The target is a bacterial MerR family transcriptional regulator.

Target sequence: MRGEHSIPAEIIDDSFELSLLELCRCCAVRAEVVIGMVDEGVIEPRGRSEADWRFDGLMLRRVEIALKLQRDLRINLAGAALALDLMDELARLREKLHRLGDDAC

Starting binder sequence: SLSVEELAVIFRFVREHGEEYAGKSKEEAIAAFRRYYEENPPEEIEDEEEIERWRLLEEDILIRNPQ

Predicted structure:
Amino acid sequence: MRGEHSIPAEIIDDSFELSLLELCRCCAVRAEVVIGMVDEGVIEPRGRSEADWRFDGLMLRRVEIALKLQRDLRINLAGAALALDLMDELARLREKLHRLGDDAC
Amino acid sequence: SLSVEELAVIFRFVREHGEEYAGKSKEEAIAAFRRYYEENPPEEIEDEEEIERWRLLEEDILIRNPQ
Repeated sequence: MRGEHSIPAEIIDDSFELSLLELCRCCAVRAEVVIGMVDEGVIEPRGRSEADWRFDGLMLRRVEIALKLQRDLRINLAGAALALDLMDELARLREKLHRLGDDAC
Repeated sequence: SLSVEELAVIFRFVREHGEEYAGKSKEEAIAAFRRYYEENPPEEIEDEEEIERWRLLEEDILIRNPQ
């Protein structure tokens, strides 16, 4: 068996927890990148400091999306964080509306 | 899930106004975006190259996104 343990080796759901190091391995990034995302509010892990941080699968996915936004749209981290917040807000508004004002067909 | 047109509006706002709202509260940024959205509603994208870029990004962002 390879030592690769990104997602397939662990079931990702709301109950599993990753350390900072484990999250970095899953996303193939250095800790500074993840720390920056915490600082910008992209993710909010439990724990008081880097050594105690625990991340779940939703945060892992959010890191992956933020990296993709920065790379593909050439926006900085603050912009990616803002974009994610706006995506969340728009999705929540659509969920609360039974009827869409546009052509939902 | 969000359409490609809706994503385009979000990212346009971020690129045009993101620096204005850097360091501001989430509530302020969302309120500004809502006003921007009303003035700049999603429009059908006709540029084939732009559509392809958004489709590729949409697949990466929204793929395997169950309820």

All structures and binding effects described here are computed predictions, not experimental measurements.

## Mutant 1

Together, the binder mutations E6D, L57F, E58H and I61N raise predicted affinity. In helix 3, F57 keeps contact with target K68 and L69 and trades L73 for I65, while N61 gives up most of the isoleucine's nonpolar contact. D6 preserves helix 1's salt bridge to target R94, and position 58 has no steady contact before or after. The aromatic ring may suit this largely nonpolar patch, but its effect is not isolated. This mutant becomes the incumbent.

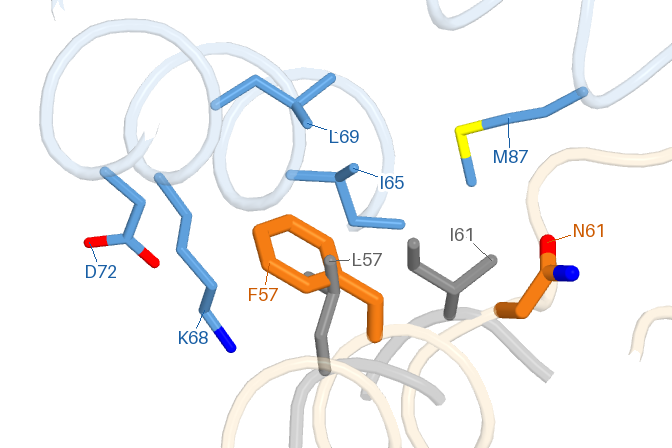
L57F and I61N near target I65, K68, L69, D72 and M87, with the old binder overlaid on the new pose (old side chains gray, new ones orange, target residues blue). The close-ups each come from a single predicted structure, whose polar contacts are dashed; the description keeps to bonds found in a majority of the models.

## Mutant 2

F11Y with R34K seems, in the model, to hurt binding. Y11 in helix 1 still meets target L69 and L73 but exchanges M87 for A83, and K34 in helix 2 retains the salt bridge to target E89. A hydroxyl may be unwelcome among these nonpolar side chains. The incumbent stands.

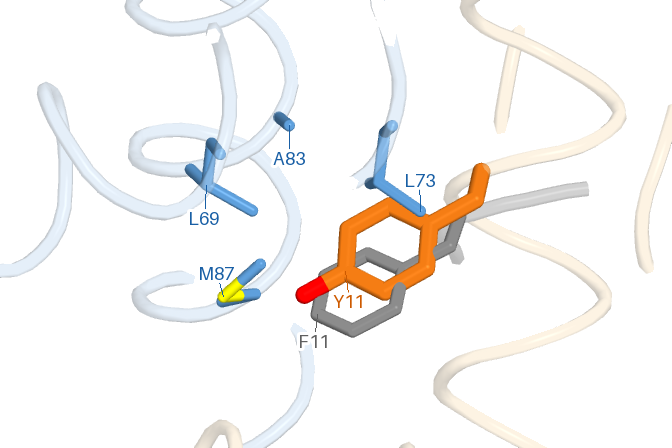
F11Y beside target L69, L73, A83 and M87.

## Mutant 3

Predicted binding after D60E and R64E, both in helix 3, is weaker. E60 keeps the salt bridge to target K68 and lies against that lysine, while binder F57 loses contact with it. Position 64 has no steady partner in either form. The contacts offer no clear cause, and neither mutation is kept.

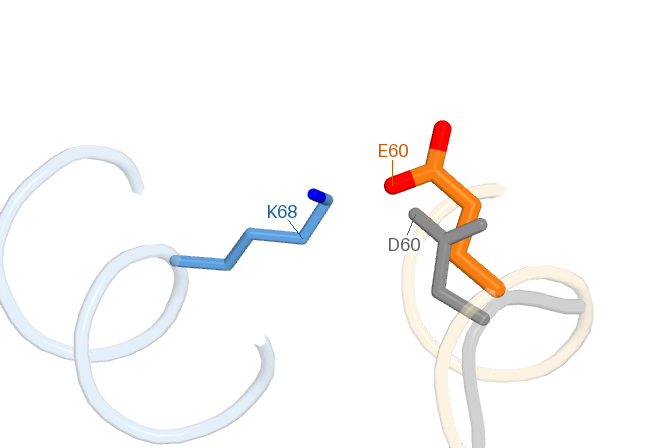
D60E beside target K68, with the old binder overlaid on the new pose.

## Mutant 4

E44Q and W54A increase computed affinity. Loop position 44 stays clear of the target. Removing the tryptophan from helix 3 ends its contact with target L73, which binder R53 now touches instead, and binder K26 loses its salt bridge to target D85. The bulky ring is evidently dispensable, though the contacts do not explain the gain. Both mutations join the incumbent.

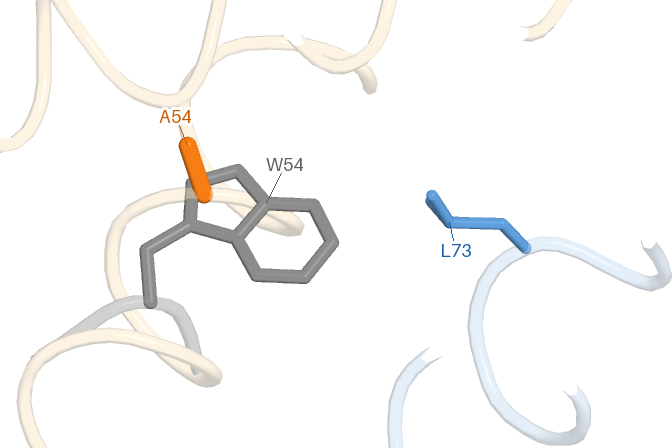
W54A beside target L73.

## Mutant 5

The pair F33Y and R53E is expected to hurt binding. Y33 in helix 2 keeps target L86 and L90, and E53 still touches target L73, but binder R15 loses a hydrogen bond to that residue's backbone. A hydroxyl beside leucines, or an acid near target D72, could be responsible. The incumbent is unchanged.

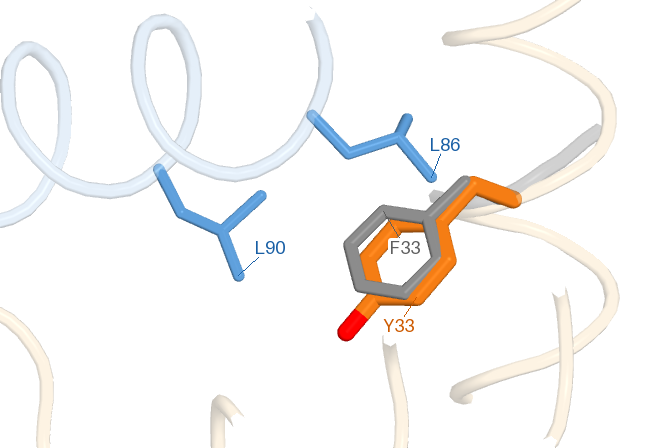
F33Y beside target L86 and L90.

## Mutant 6

With F11L, I30V, Y37W and N61I, modelled binding is weaker. The smaller L11 holds target L73 but no longer reaches L69. In helix 2, V30 stays against target E89, while W37 replaces a hydrogen bond to target R94 with packing against L90 and R94. I61 swaps a backbone hydrogen bond to target R61 for contact with I65, and binder R15 lets go of target L73. The lost hydrogen bonds may outweigh the new packing. The set is dropped.

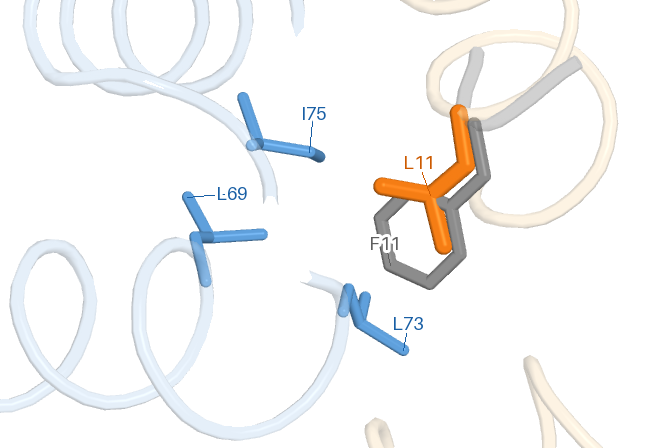
F11L beside target L69, L73 and I75.

## Mutant 7

I10W and K26T sharply lower predicted affinity, and the binder can no longer be placed reliably. In the incumbent, I10 of helix 1 nestles among target A83, L86, M87 and L90, while K26 of helix 2 rests against target D85. Tryptophan is probably too large for the isoleucine's site, although K26T may contribute. Neither is retained.

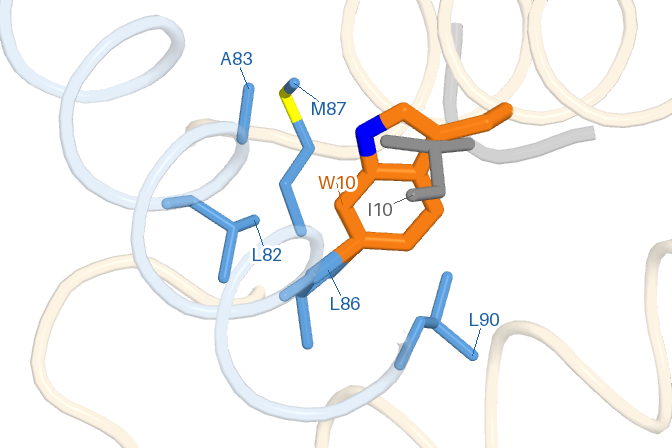
I10W among target L82, A83, L86, M87 and L90.

## Mutant 8

R15V combined with L62H appears to help binding in the prediction. V15 in helix 1 keeps contact with target L73 but cannot make the arginine's hydrogen bond to its backbone. H62 in helix 3 gives up the leucine's contact with target I65. A small nonpolar residue may suit target L73, but the contacts alone do not account for the improvement. This becomes the incumbent.

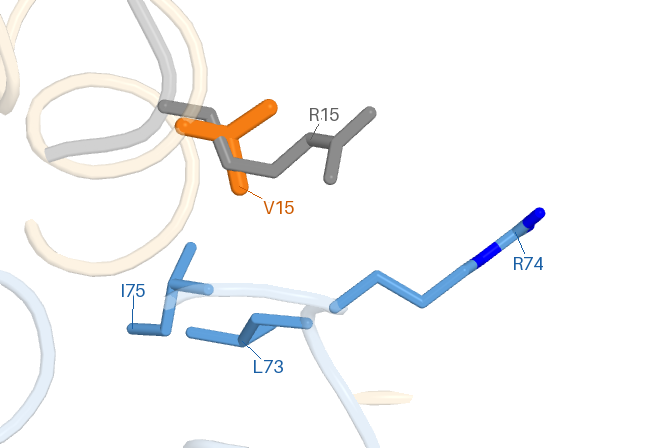
R15V beside target L73, R74 and I75.

## Mutant 9

Computed binding after L2F, G18S, I30M and D60E is much weaker. F2, in the N-terminal loop, meets target M87, L90 and A91 as leucine does, and S18 in helix 1 only grazes target G79 and L82. M30 extends from target E89 to D85 and L86, and E60 forms a salt bridge with target K68. Binder F33 loses target L90. Each new side chain is larger or longer, so crowding is possible, but no single cause emerges. The incumbent stays.

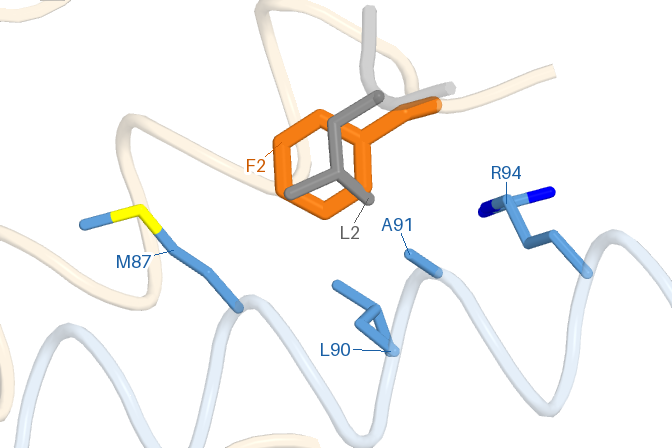
L2F beside target M87, L90, A91 and R94.

## Mutant 10

Y37H and R53V greatly reduce predicted affinity. H37 loses the tyrosine's hydrogen bond to target R94 and finds no steady replacement. V53 merely brushes target D72 and L73, where arginine lies against L73. Both side chains may be too short to reach their partners well, and both are discarded.

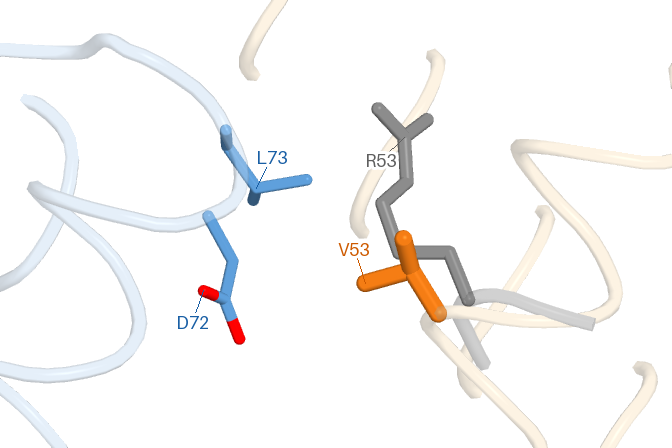
R53V beside target D72 and L73.

## Mutant 11

In the model, D6N with R34E seems to impair binding. Neutral N6 keeps target L90 but loses the salt bridge to R94, and binder Y37 loses its hydrogen bond to that same arginine. E34 turns a salt bridge with target E89 into a close pairing of like charges. Poorer charge complementarity is the likely cost, and the incumbent remains.

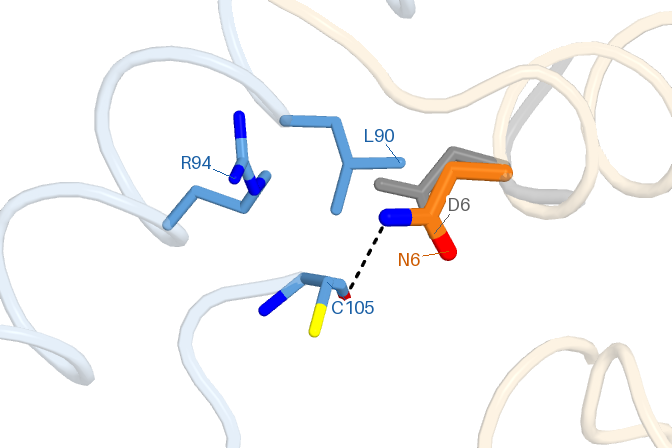
D6N with target L90, R94 and C105.

## Mutant 12

Binding after I10Y and R64K is predicted to be far weaker, with no dependable placement of the binder. R64 has no steady target contact in the incumbent, and lysine preserves its charge, so suspicion falls on position 10. As with tryptophan, a large ring probably cannot fit among target A83, L86, M87 and L90. The pair is rejected.

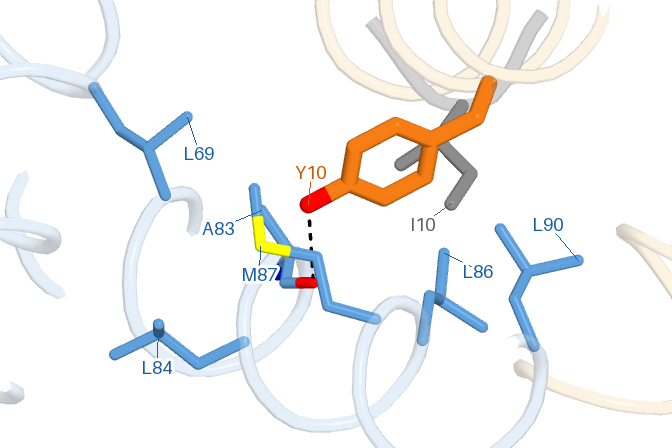
I10Y among target L69, A83, L84, L86, M87 and L90.

## Mutant 13

F11L, V14I, K26D and N61I together lower modelled affinity steeply. L11 only skims target L69, L73 and M87, while I14 in helix 1 keeps target L82 and A83 but shifts from G79 to L86. D26 puts a negative charge beside target D85, and I61 settles against target I65. Looser packing at position 11 and repulsion at position 26 are plausible causes. The incumbent is kept.

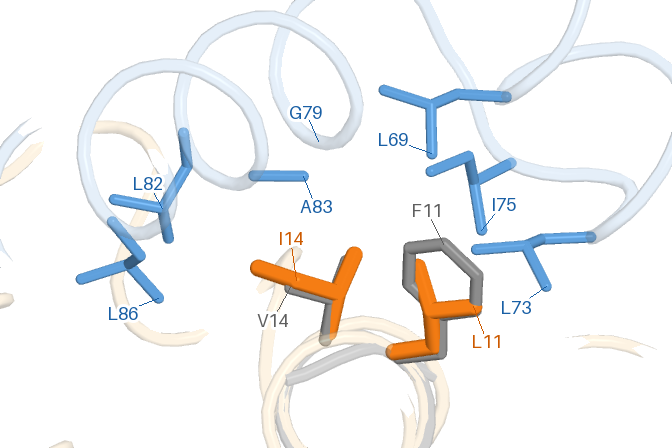
V14I and F11L with target L69, L73, I75, G79, L82, A83 and L86.

## Mutant 14

G18L with F57S is expected to hurt binding severely, and it yields no trustworthy bound arrangement. In the incumbent, F57 covers target I65, K68, L69 and M87, a surface serine is too small and polar to fill. Leucine may also crowd target L82, which G18 just grazes. Neither mutation carries forward.

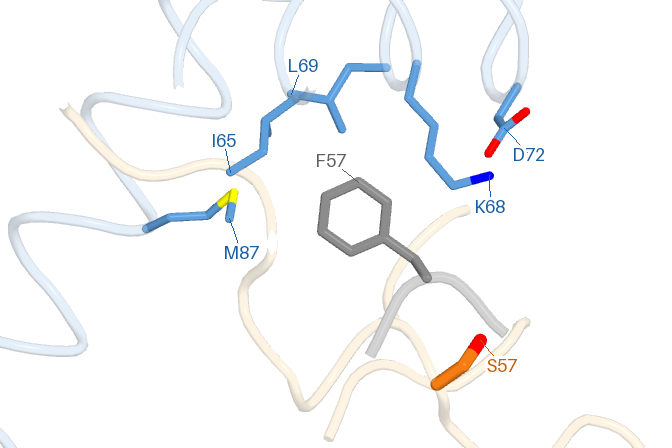
F57S near target I65, K68, L69, D72 and M87, with the mutant overlaid on the incumbent's pose.

## Mutant 15

After D6E and F57K, computed binding is far weaker. E6 keeps the salt bridge to target R94, but K57 makes no steady target contact. Binder F33, Y37 and R53 also lose their links to target L90, R94 and L73, respectively. Since D6E restores the starting residue, the likelier cause is a charged lysine replacing the ring on a largely nonpolar patch. The incumbent holds.

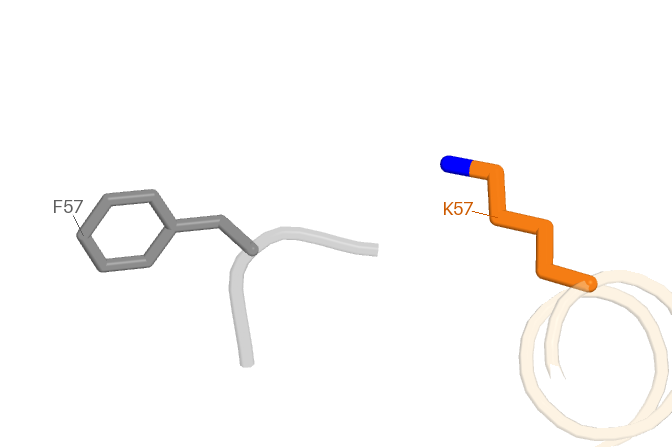
F57K, with the old binder overlaid on the new pose and no target residue close enough to draw.

## Mutant 16

K26F and R53I cause a large fall in predicted affinity. F26 touches target D85 and E89, I53 touches target D72 and L73, and binder R64 gains contact with target R61. Despite the added contact, each mutation removes a positive charge near a target acid, which may explain the loss. Both are dropped.

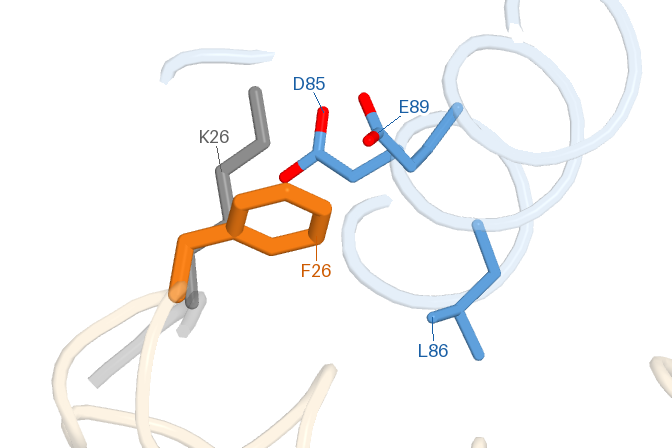
K26F beside target D85, L86 and E89.

## Final design and target preferences

The best design is mutant 8, predicted to bind far better than the start, with a confidently modelled interface. It carries E6D, R15V, E44Q, W54A, L57F, E58H, I61N and L62H.

Final binder sequence: SLSVEDLAVIFRFVVEHGEEYAGKSKEEAIAAFRRYYEENPPEQIEDEEEIERARLFHEDNHIRNPQ

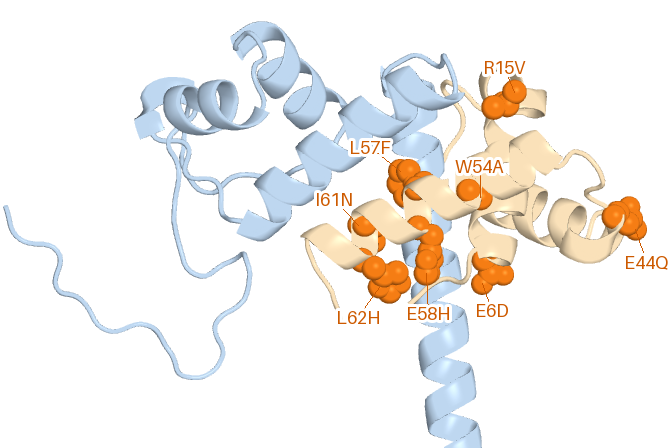
The final complex, with the target pale blue, the binder pale orange and side chains that differ from the start as orange spheres.

Because every mutant combines mutations, preferences at single positions are inferences. The predictions favor a closely fitted nonpolar center. Binder L2, L7, I10, F13, V14 and F33 cover the target helix from G79 to A91, with position 10 suited to a compact aliphatic residue. Phenylalanine is favored at binder position 11, against target L69 and L73, and at position 57, against target I65, K68, L69 and M87. Binder V15 and R53 complete the contact with target L73.

Around this center, the predictions favor an acid at binder position 6 and tyrosine at 37, both facing target R94, and long basic side chains at 26, 34 and 53, near target D85, E89 and D72. They disfavor large rings at binder position 10, small polar or charged residues at 57, enlargement of G18, and acids placed beside the target's own acids.